A minibinder for a cupin domain-containing protein from Klebsiella

The surface that the binder covered lay mostly near the N-terminus of its target, a cupin domain-containing protein from Klebsiella. There, strands and loops rich in glycine, alanine and proline offered backbone groups for hydrogen bonding, alongside several larger nonpolar side chains.

The target sequence was: GARPTGGAPQVAGAMIYGEPQDAFTCGLFSSTEGSFTMTYPFTEHATVLEGEVELTVAGGEPQRFAPGDSWFVKQGTEVEWKILTPRFVKHYLANVETR

The 86-residue binder began as: QKKFPEFSLNEYYDLMLAQLIKLEDGEEISESLKSIYNYAKNGLGISEKAVKEEFRSMSKKEKKEFKEEAKELVKRLEEAFKELNQ

All structures and effects on binding described here were computed, and none was measured. Each round made one or more swaps in the parent sequence, the best design up to that point, and was judged against it.

At the outset, the binder's N-terminal loop ran along a target strand, with backbone hydrogen bonds from Lys2, Phe4 and Phe7 to the target's Met15, Gly13 and Val11, respectively. Its first two helices added side-chain packing around target Val11 and Pro20.

In round 1, Gly43→Thr in the second helix was expected to help greatly. Glycine had only grazed target Phe42, whereas threonine also brushed target Pro20 and Tyr92. Elsewhere, binder Asn10 settled against target Pro4, and binder Glu6 lost its salt bridge to target Arg87. Threonine may have filled a small gap or steadied the helix, although such light contacts hardly explained the size of the gain. The swap was carried forward.

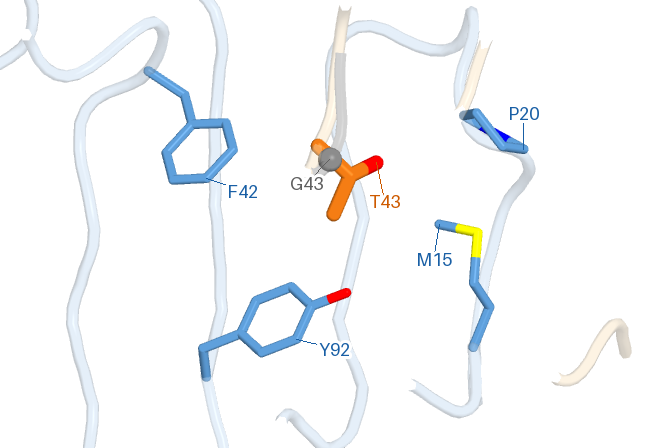
Gly43→Thr is shown near target Met15, Pro20, Phe42 and Tyr92, with the old side chain in gray, the new one in orange and target residues in blue. Dashes in these pictures mark polar contacts in a single prediction; the description keeps to bonds found in a majority of the models.

Round 2 combined Lys2→Arg, Ser8→Ala and Leu44→Ile, which together were expected to hurt badly. The binder shifted, and loop positions 2 and 8 lost their backbone hydrogen bonds to target Met15 and Gln10. In the second helix, Leu44 had rested on target Val11 and Phe29, but isoleucine merely skimmed target Leu49. All three swaps were chemically mild, and none could be blamed alone.

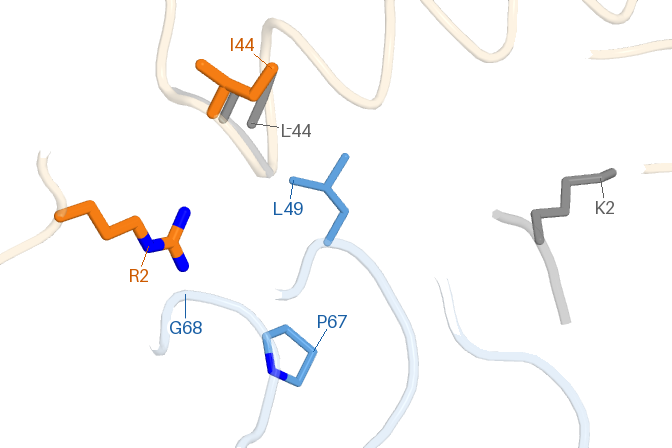
Leu44→Ile and Lys2→Arg are shown with the two binders overlaid, near target Leu49, Pro67 and Gly68.

Glu6→Asp, Asn38→Glu and Lys82→Glu, in round 3, were also expected to hurt greatly. Loop position 6 still lay against target Gln10 and Ala12, Glu38 in the second helix pressed more closely on target Pro20 and Gln21, and position 82 in the fourth helix stayed off the interface. Binder Leu9 lost target Arg3, but the contacts gave no clear explanation. The added negative charge was one possible cause.

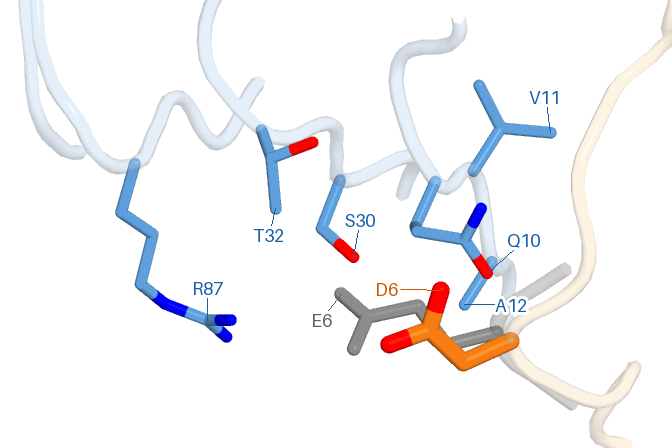
Glu6→Asp is shown among target Gln10, Val11, Ala12, Ser30, Thr32 and Arg87.

Round 4 brought Phe4→Tyr, Tyr39→Phe and Asn42→Phe, a set that was expected to help. In the loop, Tyr4 kept the backbone bond to target Gly13 and lay against Gly13 and Pro20, where phenylalanine had met Met15 and Pro20. In the second helix, positions 39 and 42 gave up hydrogen bonds to the target backbone. Phe39 now covered target Ala12, Gly13 and Pro20, and binder Phe42 covered target Pro20 and Gln21. Aromatic faces suit proline rings and the flat backbone around glycine, which may have accounted for the gain. All three swaps joined Thr43 in the parent sequence.

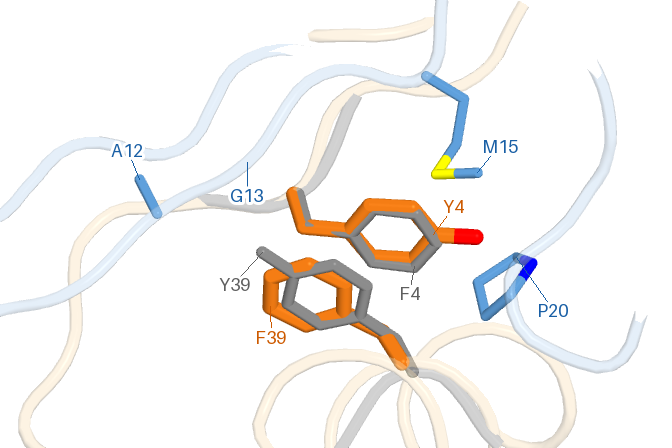
Phe4→Tyr and Tyr39→Phe are shown beside target Ala12, Gly13, Met15 and Pro20.

In round 5, Leu9→Ala in the first helix was expected to hurt. Leucine had spanned target Arg3, Pro4, Val11 and Phe36, while alanine reached only Pro4. A methyl group was probably too small to cover this largely nonpolar patch.

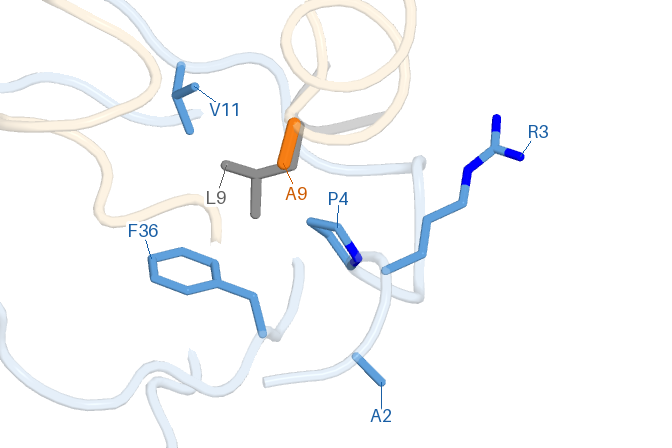
Leu9→Ala is shown with target Ala2, Arg3, Pro4, Val11 and Phe36.

The loop swap of round 6, Phe7→Ala, was expected to hurt severely. The backbone bond to target Val11 disappeared and the binder moved, separating its Gln1, Lys3 and Tyr4 from target Ile16, Ala14 and Pro20. Since alanine has the same backbone groups, the ring may have served to hold the loop in position.

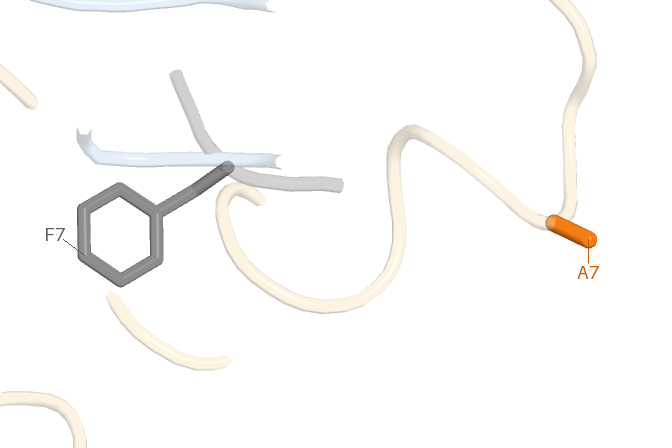
Phe7→Ala is shown with the two binders overlaid and no target residue drawn.

Round 7 tried Phe7→Thr, and this too was expected to hurt greatly. The backbone bond to target Val11 survived, and binder Lys2 gained a salt bridge to target Glu19, although binder Lys3 and Leu9 lost target Ala14 and Arg3. Keeping the hydrogen bond was evidently not enough, and both replacements suggested a supporting role for the large ring.

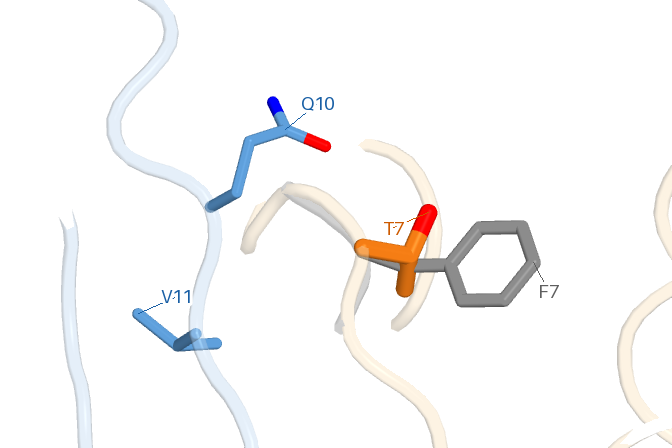
Phe7→Thr is shown next to target Gln10 and Val11.

Phe39→Leu, in round 8, was expected to hurt badly. From its place in the second helix, leucine still met target Pro20 but no longer covered Ala12 or Gly13, and binder Lys3, Leu9 and Asn10 also lost contacts. A branched side chain probably could not lie along the strand as a flat ring did.

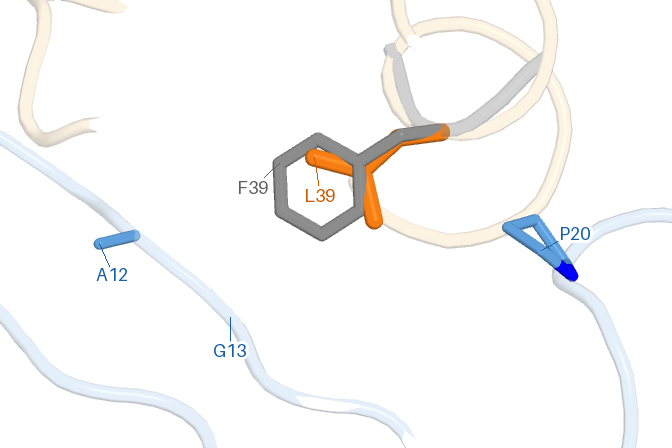
Phe39→Leu is shown with target Ala12, Gly13 and Pro20.

Round 9 made Thr43→Asp, Gly45→Val and Ser47→Leu at the end of the second helix and in the following loop, and the trio was expected to hurt severely. In the parent sequence, Thr43 had lightly touched a mostly nonpolar target patch, Gly45 had bonded to the backbone of target Ala2, and Ser47 had brushed the target's N-terminus. The variant could not be placed reliably, so its contacts were unknown. A misplaced charge at 43 or a crowded turn at 45 was plausible.

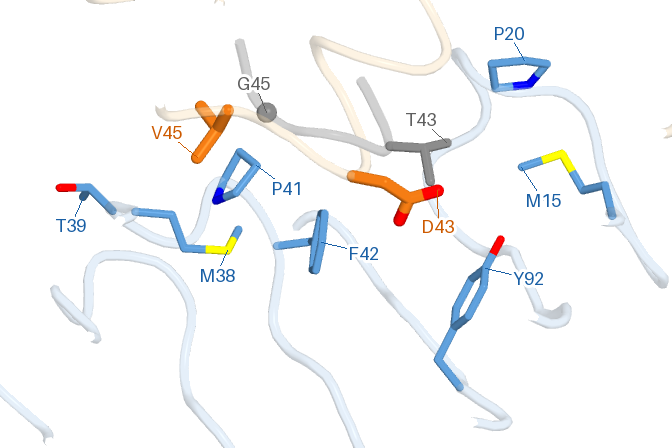
Gly45→Val and Thr43→Asp are shown with target residues including Met15, Pro20, Pro41, Phe42 and Tyr92.

In round 10, Gln1→Lys, Asn38→Asp and Phe42→Gly were expected to make little difference. The binder's first residue loosened from target Met15 and Ile16, and glycine gave up the ring's packing against target Pro20 and Gln21, while Asp38 drew closer to Gln21. Either the ring at binder position 42 was dispensable or the other swaps offset its loss. The parent sequence was retained.

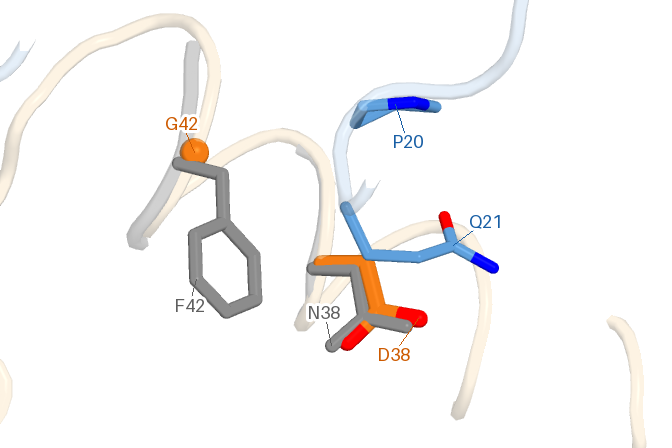
Phe42→Gly and Asn38→Asp are shown beside target Pro20 and Gln21.

Leu9→Val, the swap in round 11, was expected to hurt. Valine kept target Pro4 and Val11 and picked up Ala2, but lost Arg3 and Phe36. Like alanine, it seemed too short to reach across the patch.

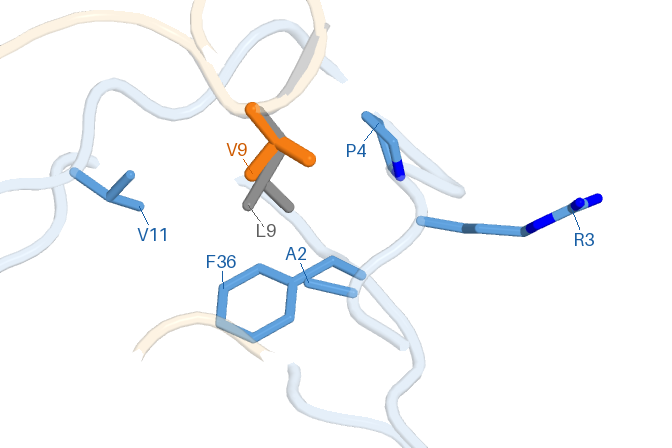
Leu9→Val is shown among target Ala2, Arg3, Pro4, Val11 and Phe36.

Round 12 restored a starting residue with Tyr4→Phe, which was expected to hurt greatly. Position 4 lost its backbone bond to target Gly13 and its packing against Gly13 and Pro20, leaving a faint touch on Met15. Binder Gln1 and Lys3 lost contacts with the strand as well. This isolated one swap from round 4 and indicated that the hydroxyl mattered in the current parent sequence, though no hydrogen bond from that group was seen to explain why.

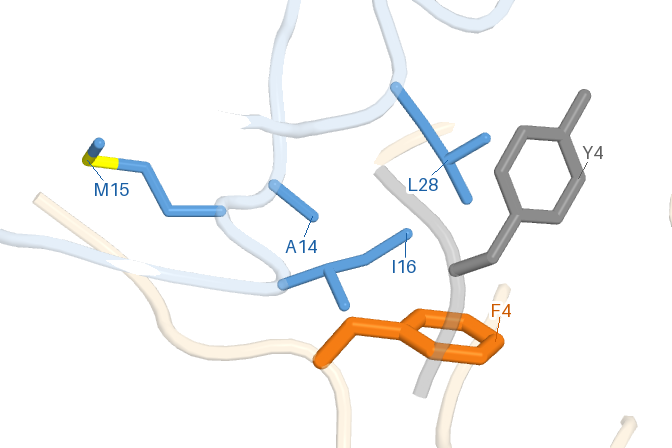
Tyr4→Phe is shown with the two binders overlaid, near target Ala14, Met15, Ile16 and Leu28.

In round 13, Gln1→Ser was expected neither to help nor to hurt, and it was not kept. Serine only skimmed target Met15 and Ile16, where glutamine had rested. As with lysine earlier, looser packing at the tip of the chain appeared to cost little.

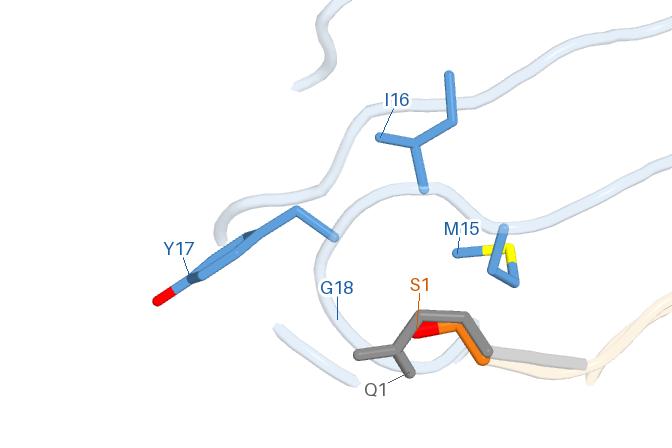
Gln1→Ser is shown with target Met15, Ile16, Tyr17 and Gly18.

Ser8→Tyr, just before the first helix, was expected to hurt badly in round 14. Serine's backbone bond to target Gln10 was lost, and tyrosine found no lasting partner. The binder shifted, taking its Leu9 off target Val11. The bulky ring may not have fitted this junction in the original arrangement.

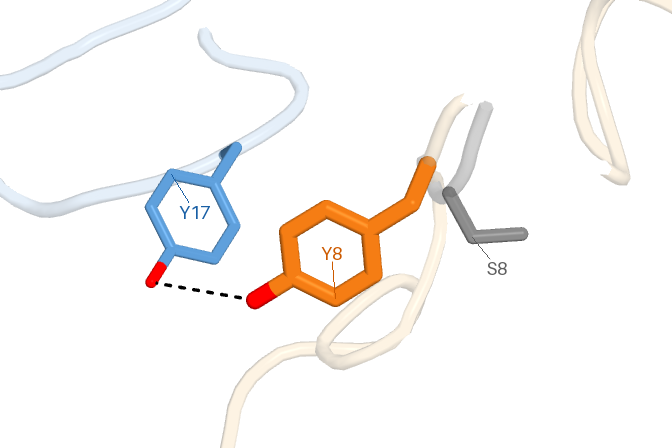
Ser8→Tyr is shown with the two binders overlaid, near target Tyr17.

Round 15 joined Tyr12→Ser, Phe39→Ala and Phe42→Tyr, a combination expected to hurt severely. No dependable arrangement of the complex emerged. The swaps removed one ring from target Val11 and another from target Ala12, Gly13 and Pro20, and altered a third beside target Gln21. Harm from shortening Phe39 would agree with round 8, but its share could not be separated.

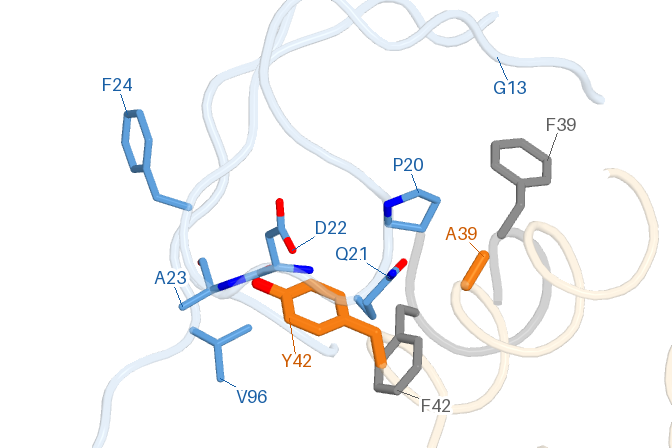
Phe42→Tyr and Phe39→Ala are shown overlaid on the parent complex, near target residues including Gly13, Pro20, Gln21 and Phe24.

In round 16, Asn10→His in the first helix was expected to leave binding much as it was. Histidine did not maintain asparagine's contact with target Pro4, which suggested that this contact contributed little. Asparagine stayed in the parent sequence.

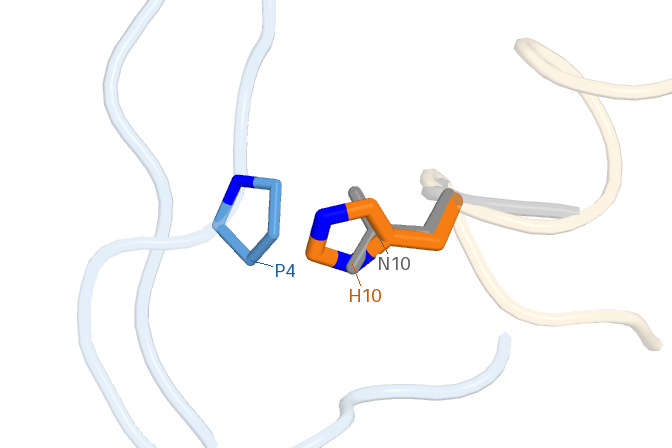
Asn10→His is shown beside target Pro4.

Round 17 introduced Leu44→Tyr, which was expected to hurt greatly. Tyrosine kept leucine's contacts with target Val11 and Phe29, added Ala12, and formed hydrogen bonds to the backbone of Val11 and Ala12. Binder Glu6 and Phe39 gained packing too, but Lys3 and Tyr4 came away from target Ala14 and Pro20. The larger, more polar side chain may have won its local contacts at the expense of the loop's fit.

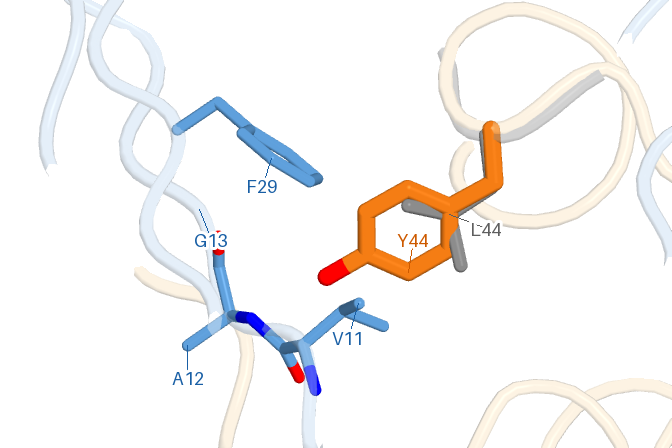
Leu44→Tyr is shown with target Val11, Ala12, Gly13 and Phe29.

With Leu9→Phe in round 18, no real change in binding was expected, and leucine was retained. Phenylalanine held target Pro4, Val11 and Phe36 and traded Arg3 for Ala2, while binder Asn10 slipped off target Pro4. Both side chains that reached Phe36 thus fared better than the two that did not, suggesting that reach mattered more than exact shape.

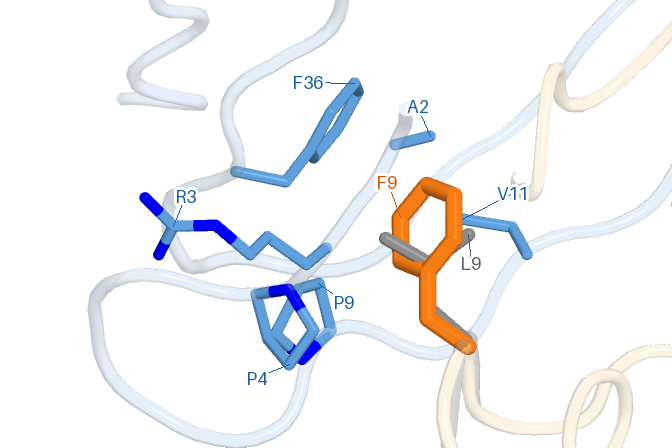
Leu9→Phe is shown among target Ala2, Arg3, Pro4, Pro9, Val11 and Phe36.

In round 19, Lys2→Trp, Phe42→Tyr and Gly45→Val were together expected to hurt severely. Lys2 and Gly45 had made backbone bonds to target Met15 and Ala2, and binder Phe42 had covered target Pro20 and Gln21, but the variant's position was too uncertain to assign contacts. Both variants carrying Val45 ended this way, hinting that the turn needed glycine's flexibility, although that swap was never made alone.

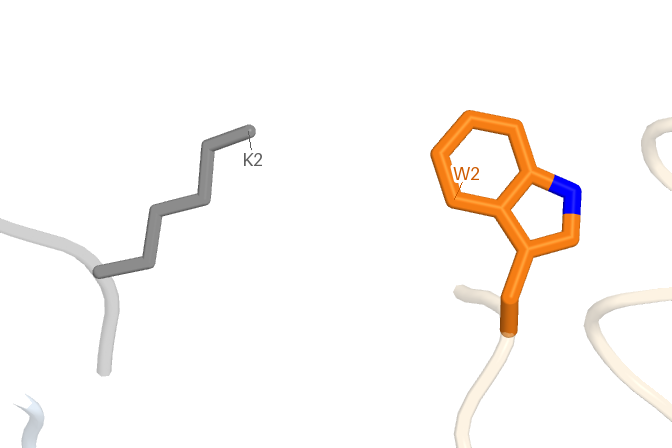
Lys2→Trp is shown overlaid on the parent complex, with no target residue drawn.

The best design overall was the one from round 4, carrying Phe4→Tyr, Tyr39→Phe, Asn42→Phe and Gly43→Thr. It was predicted to bind far better than the starting design, and its interface was modelled with confidence.

Its sequence was: QKKYPEFSLNEYYDLMLAQLIKLEDGEEISESLKSIYNFAKFTLGISEKAVKEEFRSMSKKEKKEFKEEAKELVKRLEEAFKELNQ

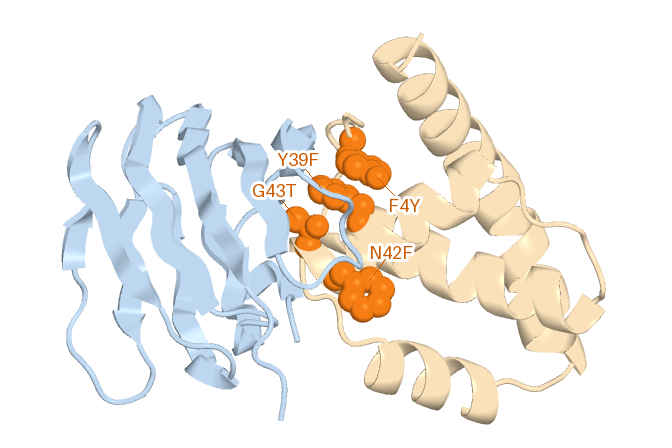
The whole final complex is shown with the target in pale blue, the binder in pale orange and the side chains that differ from the start as orange spheres.

The predictions favored a binder whose N-terminal loop paired with the target strand from Val11 to Met15, with tyrosine at binder position 4, phenylalanine at 7 and serine at 8. From the helices, they favored leucine or phenylalanine at 9 to reach target Phe36, phenylalanine at 39 over target Ala12, Gly13 and Pro20, threonine over glycine at 43, and leucine at 44 against target Val11 and Phe29. Keeping binder Lys2 and Gly45 had weaker support, drawn only from combined swaps. Binder positions 1 and 10, and perhaps 42, tolerated change. The predictions disfavored smaller side chains at 7, 9 and 39 and a bulky tyrosine at 8 or 44, even where it added hydrogen bonds.